Researcher: A tyrosine, set in a loop between a proline and a glycine, marks this site on a CdvA-like coiled-coil domain-containing protein from the TACK group.

The target sequence is MMSEFTVAEFVRYVSKQVRDPYGRLVGKIAAFISDALSNVKTVVLEHGDGEFNSYSMDYISIENDIVKVLSALKVEASKVAGELALAWKKSLALEELLEKKEITSEIYEHFQSQFNTTLKELKDRASEILDKIKGRIAELESQIKVLQLATTSAKISYRIGEIDESYFNSIMNMIQTGMNRITSEKKDLEASANELEKLLTSPPELPKAGEAEEEAEDLGALVVHVKD

The starting minibinder, 92 residues long, is SSAKNYSKSELEQANWEAQDLVEAFYAAQIEYKENPELKEEFLAQLKELVEQLDEALAILSQTTDEDLKKQLAYHEKLNGQFKEFVAELEAQ

Predicted starting complex, target first:
């Protein structure tokens, strides 16, 4: 997803609260940085503690005046998954053209070298993103364990009268809200990880090439519309 | 008035606002316990929080998403408890 805003369009969101996709409050929009044509490229968030971070506009979503900062891991996973799937499909189509003798070995070698280099780079990036996703999932699992221990501790303290109902309810509600958000993020990341793992081990299927010979003269047009 | 269709984003926002309002209610309840001489000020605050929670839950009630329905039920239960607390506090 891409957000495109001029300074004039964006300024009304200054001071608006920003949440992640799971409802965590990330901060407020403090400022922005625009290019020479007044296109907003970077949003500066204040996190409620006086700390500031900048975010590319590519990771900012605004819908119905609701501002969110997207998950960088999900965005990058989706991007590399699309690129890898496309590169795989092109590589398989190239092999089929050679097998059916629709291209020469010299033409095949030209494209094969380029596609193999791209595939290696995309596989390396996909693996790096997958490792980061697994690391984030481990962090979330650690938080779940801490919250489970905290739940037990709070219940014990409440049963013996060490804390009263007001503090108990506040603690339990904070834990419940946090658990909902943690499990939602973990579920999303597990889906992203599964998709990347499938692409790293099992290239997508290639359509049948029943009319490839009739379209050989339009190879340039076919190459041009790959991303449509 | 006419029925309003809320987007997925608007329903999600209403749910997150409900979560924030519940946290604010508990925080205000604790602050009242620590400052009982300010009862009327906290009573006014608690009543406003319940009204805002009512509004958020009215929006959220339009959800068809199973996970949001569970959170709606949870927050409705808590809102009922909050209304009871406010009523008890008013009666003192």
């Amino acid at each position: 997803m891409m957000s495109e805003f001029t300074v004039a369009e964006f300024v009304r969101y200054v001071s608006k609260q920003v949440r992640d996709p799971y409802g965590r409050l990330v901060g407020k929009i403090a400022a922005f940085i625009s290019d020479a044509l007044s296109n907003v490229k970077t949003v500066v968030l204040e996190h409620g503690d006086g700390e500031f971070n900048s975010y590319s506009m590519d990771y900012i979503s605004i819908e119905n005046d609701i501002v969110k900062v997207l998950s960088a891991l999900k965005v990058e996973a989706s991007k590399v998954a699309g690129e890898l799937a496309l590169a795989w499909k092109k590589s398989l189509a190239l092999e089929e053209l050679l097998e059916k003798k629709e291209i020469t070995s010299e033409i095949y070698e030209h494209f094969q070298s380029q596609f193999n280099t791209t595939l290696k780079e995309l596989k390396d990036r996909a693996s790096e993103i997958l490792d980061k996703i697994k690391g984030r999932i481990a962090e979330l699992e650690s938080q779940i364990k801490v919250l489970q221990l905290a739940t037990t501790s709070a219940k014990i303290s409440y049963r013996i009268g060490e804390i009263d109902e007001s503090y108990f309810n506040s603690i339990m509600n904070m834990i419940q809200t946090g658990m909902n958000r943690i499990t939602s993020e973990k579920k999303d990341l597990e889906a992203s990880a599964n998709e990347l793992e499938k692409l790293l081990t099992s290239p997508p299927e290639l359509p049948k090439a029943g009319e490839a010979e009739e379209e050989a003269e339009d190879l340039g047009a076919l190459v041009v519309h790959v991303k449509d | 008035s006419s029925a309003k269709n809320y987007s997925k984003s608007e329903l999600e926002q209403a749910n997150w606002e409900a979560q924030d309002l519940v946290e604010a209610f508990y925080a205000a309840q604790i602050e009242y316990k620590e400052n009982p001489e300010l009862k009327e000020e906290f009573l006014a605050q608690l009543k406003e929080l319940v009204e805002q929670l009512d509004e958020a839950l009215a929006i959220l009630s339009q959800t068809t998403d199973e996970d949001l329905k569970k959170q709606l039920a949870y927050h409705e239960k808590l809102n009922g408890q909050f209304k009871e607390f406010v009523a008890e506090l008013e009666a003192q």

Modeller: Its first helix supplies most of the interface. All structures and binding effects here are predictions, with nothing measured.

Researcher: We begin with binder changes W16F and Y74K. W16 lies against target R19, P21, Y22, G23 and K68, while Y74, on helix 3, hydrogen-bonds to target N173.

Modeller: Computed binding goes up, making this the running best. F16 keeps those partners except K68, and K74 makes no lasting contact. A smaller ring may suffice against the loop, but either change could be responsible.

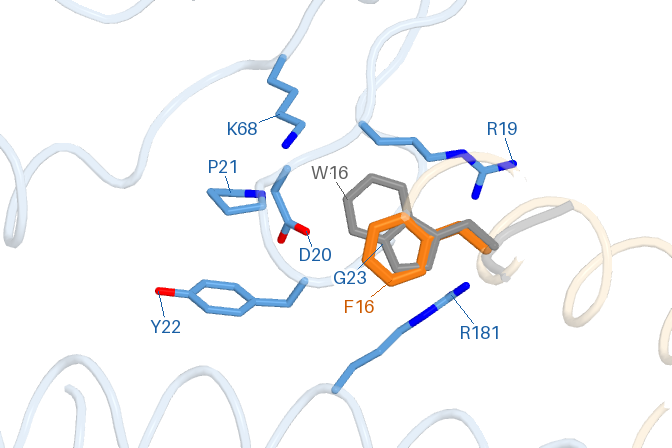
W16F beside target R19, P21, Y22, G23 and K68, with the old side chain gray, the new one orange and target residues blue. In every panel, a dashed line is a polar contact in that particular model; a bond that most other predictions lack is treated as absent in the text.

Researcher: What about E23K and I30V? E23 rests on target M174, and I30 on target S166 and Y167.

Modeller: Predicted binding is weaker, so neither is kept. V30 retains the same partners, and binder K33 and E34 gain packing on target D164 and Y167. K23 meets target T177 but approaches R181, so repulsion between positive charges may contribute.

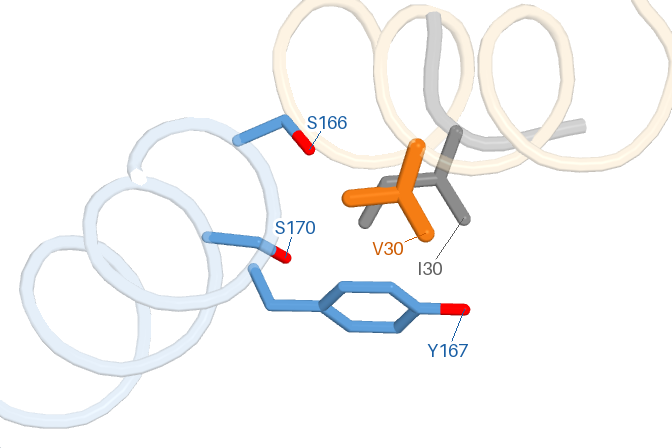
I30V with target S166, Y167 and S170.

Researcher: And F16Y with Q19H? F16 covers target R19 and the P21 to G23 loop. Binder Q19 touches target T177 and hydrogen-bonds to R181.

Modeller: Predicted affinity is far lower. Y16 hydrogen-bonds to the target's P21 backbone instead of packing there, and H19 bonds to T177 but loses R181. The new bonds may be poor compensation for either loss.

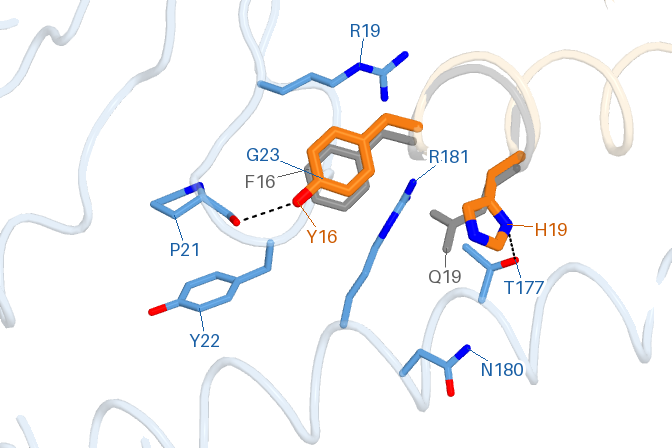
F16Y and Q19H with target P21, Y22, T177 and R181.

Researcher: Next come S9M and D20P. S9 grazes target E63, N64, I66 and K68, while binder D20 forms salt bridges with target R19 and R181.

Modeller: Computed binding goes down sharply, and the binder cannot be placed reliably. Proline removes the charge and tends to disrupt helices, a plausible cause, though S9M is not ruled out.

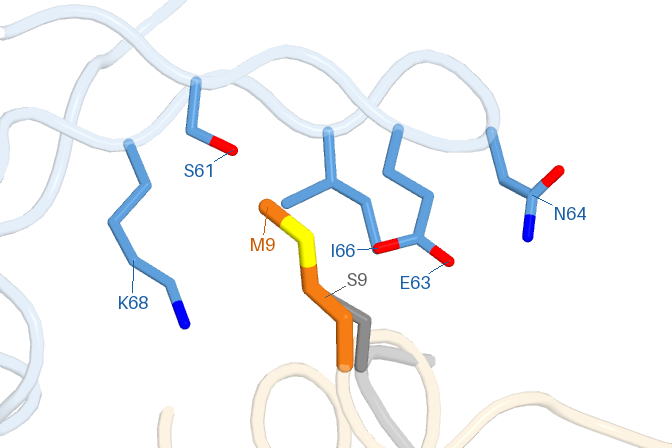
S9M with target E63, N64, I66 and K68.

Researcher: How do F16W and Q19E fare? F16 still sits on the target loop, and Q19 on target T177 and R181.

Modeller: Predicted affinity is about level, so neither is kept. W16 regains target K68, and E19 makes a salt bridge with R181 while still touching T177. These added contacts bring no evident net benefit.

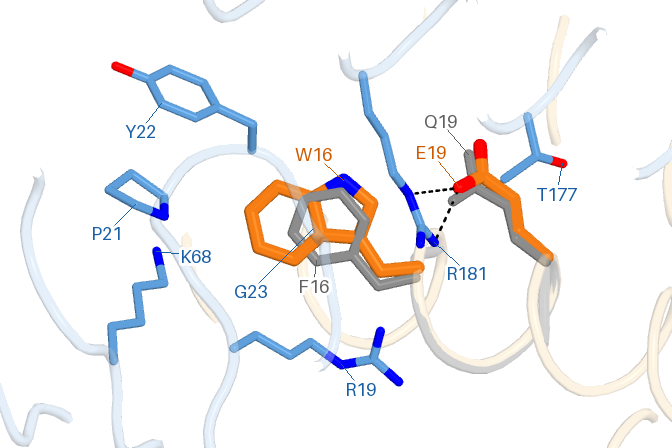
F16W and Q19E with target Y22, K68, T177 and R181.

Researcher: Take Q13S with D20W. Q13 lies against target I66, and D20 pairs with target R19 and R181.

Modeller: That design is far inferior by the score. No dependable pose emerges, so its contacts are unknown. Putting a bulky neutral ring where an acid meets the arginines is a likely cost, although Q13S may share the blame.

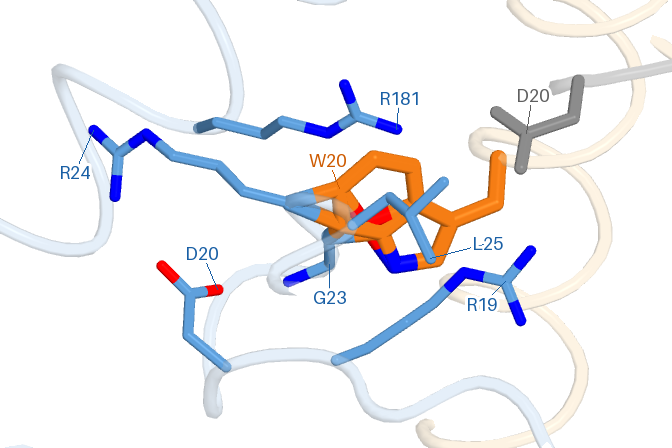
D20W with target R19, L25 and R181.

Researcher: This round is E23Q alone, where the glutamate leans on target M174.

Modeller: Predicted binding is stronger, and Q23 joins the running best. It stays against target M174 and hydrogen-bonds to S170, N173 and the backbones of S170 and M174. An amide can donate hydrogen bonds as well as accept them, which probably suits this uncharged stretch of helix.

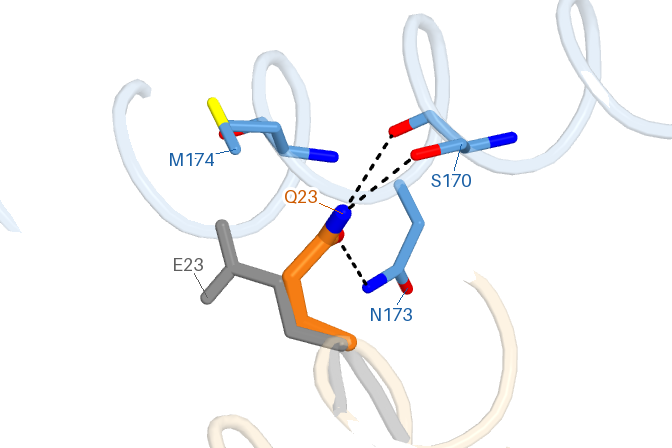
E23Q with target S170, N173 and M174.

Researcher: What does Q13W do, replacing the glutamine that touches target I66?

Modeller: Computed binding hardly moves, and Q13 stays. W13 reaches target R19 as well as I66, and binder E17 gains a salt bridge to R19. The added contacts do not explain the flat result.

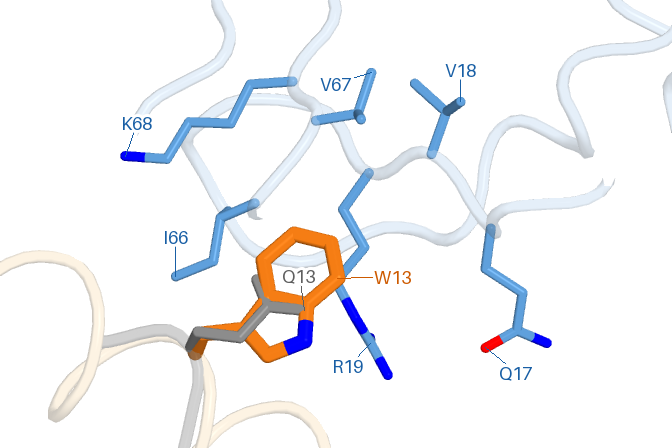
Q13W with target R19 and I66.

Researcher: Consider V22I and K69L. V22 only brushes target N173, and K69, on helix 3, has no regular partner on the target.

Modeller: They are comparable to the running best by the score, and are not adopted. I22 also just brushes N173 and L69 finds no partner, so both positions seem peripheral for these swaps.

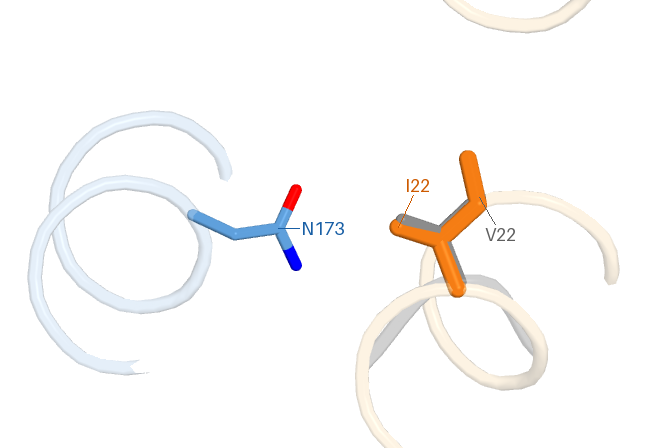
V22I with target N173.

Researcher: Now F16Y comes with V22S. F16 lies on target R19, P21, Y22 and G23, and V22 skims target N173.

Modeller: Predicted affinity is lower. Y16 again trades packing on P21 for a bond to its backbone, S22 remains marginal, and binder Q23 loses its bond to the target's S170 backbone. Both rounds with tyrosine suggest its hydroxyl is unwelcome, but neither isolates it.

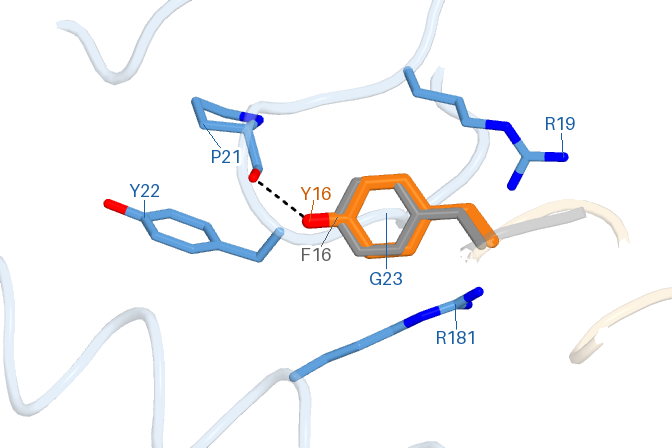
F16Y with target R19, P21, Y22 and G23.

Researcher: And E17D with D20I? E17 lightly touches target R19, while D20 bridges target R19 and R181.

Modeller: Predicted binding is much weaker, with no trustworthy placement of the binder. Isoleucine cannot pair with arginine, and the acid at position 17 apparently cannot stand in. E17D could carry its own cost too.

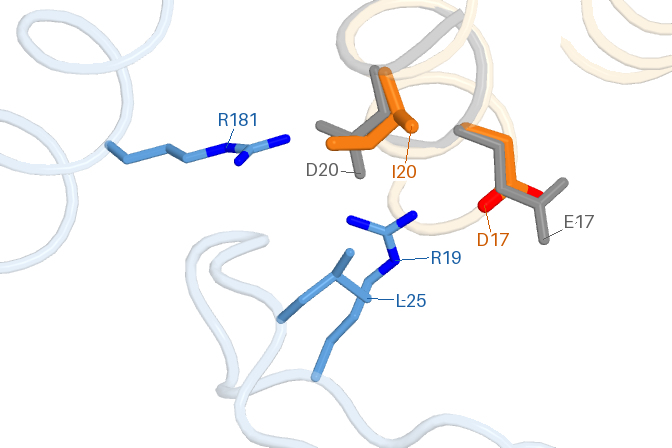
D20I and E17D, laid onto the earlier design's pose, with target R19, L25 and R181.

Researcher: What of S9V and A27E? In the running best, S9 hydrogen-bonds to target K68, and A27 makes no lasting contact.

Modeller: This pair is superior by the score, and both are carried forward. V9 nestles against target E63 and I66, E27 grazes target S170 and M174, and binder E12 loses its salt bridge to K68. Nonpolar packing on I66 may outweigh the lost polar contacts, though E27 may also contribute.

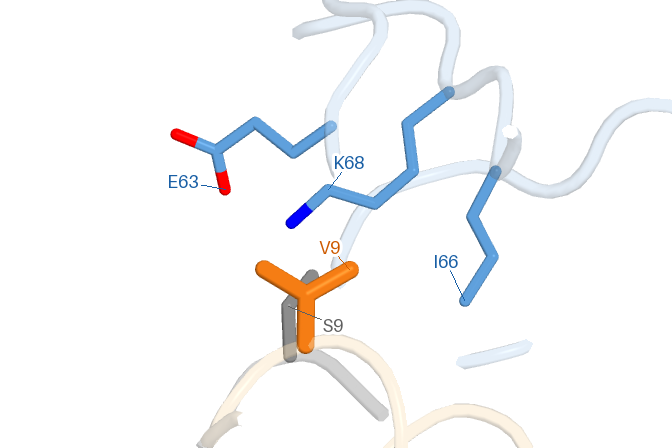
S9V with target E63, I66 and K68.

Researcher: Then D20N with Q23A. D20 holds target R19 and R181, and Q23 hydrogen-bonds to target S170, N173 and M174.

Modeller: Computed binding goes down a long way. N20 scarcely reaches the arginines, and A23 only brushes N173. Asparagine is close to aspartate in size, which points to the charge mattering, but Q23's bonds vanish at the same time.

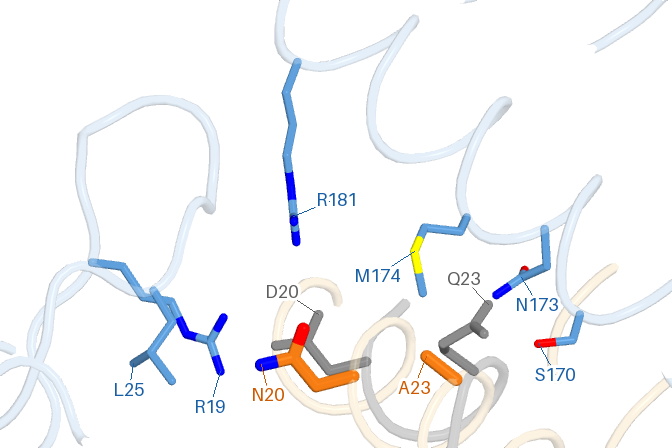
Q23A and D20N with target R19, S170, N173, M174 and R181.

Researcher: How about Q13D and F16A? Q13 rests on target I66, and F16 on target R19 and the adjoining loop.

Modeller: Predicted binding is much the same, so the running best stands. A16 loses target P21 and Y22 but keeps R19 and G23, and its backbone bonds to R181. D13 retains I66 and forms a salt bridge with R19, while binder E12 and E17 gain bridges to target K68 and R19. These may offset the missing ring.

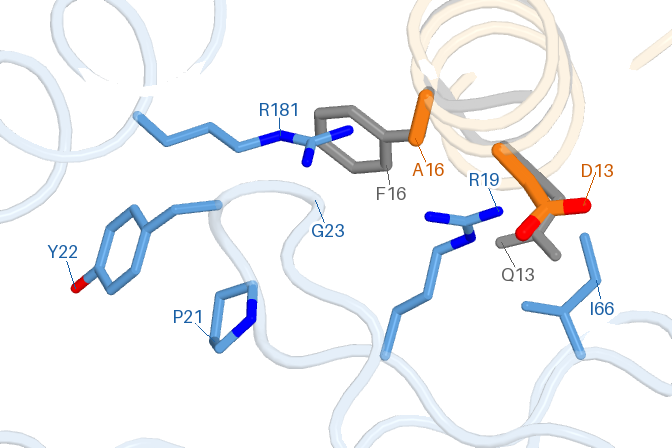
F16A and Q13D with target R19, P21, Y22, G23, I66 and R181.

Researcher: And Q62K with N79D? These binder residues, on helices 2 and 3, have no consistent contact with the target.

Modeller: Predicted affinity is essentially unchanged, and neither is kept. The new side chains do not engage the target either, which is probably why.

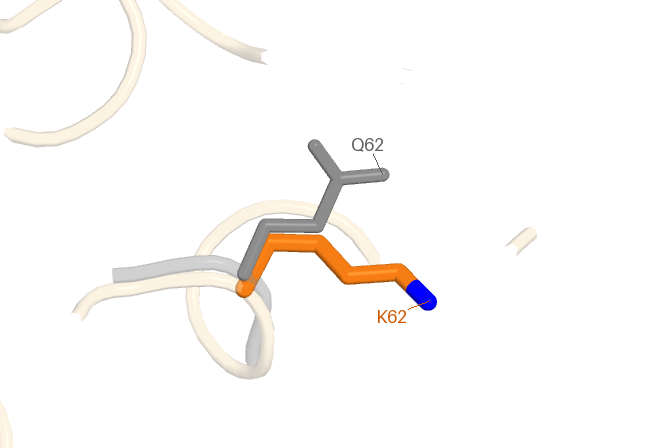
Q62K, with no target residue near enough to be drawn.

Researcher: Which design is best overall?

Modeller: The one carrying S9V, W16F, E23Q, A27E and Y74K. Its predicted binding is far stronger than the start's, and its interface is modelled with confidence.

Its sequence is SSAKNYSKVELEQANFEAQDLVQAFYEAQIEYKENPELKEEFLAQLKELVEQLDEALAILSQTTDEDLKKQLAKHEKLNGQFKEFVAELEAQ

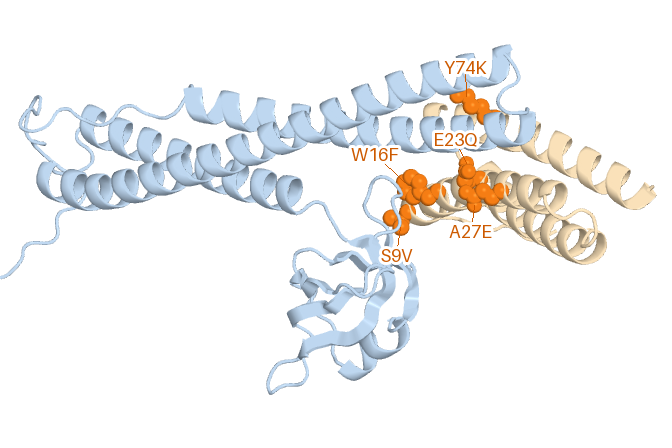
The final complex, with the target pale blue, the binder pale orange and side chains that differ from the start as orange spheres.

Researcher: So what does this target want from a binder?

Modeller: The predictions favor a helix with aspartate at 20, pairing with target R19 and R181, and glutamine at 23, bonding to target S170, N173 and M174. At binder position 16, phenylalanine suits the loop around target Y22, though tryptophan or alanine is tolerated alongside other changes. Glutamine or glutamate at 19 reaches target R181, and valine at 9 fits against target I66. Further along, binder Y26 and I30 supply packing and K33 and E34 polar contacts, though their individual worth is untested.

The predictions disfavor every replacement of binder D20 tried, along with lysine or alanine at 23, tyrosine at 16 and histidine at 19. All come in paired changes, so each warning is an inference.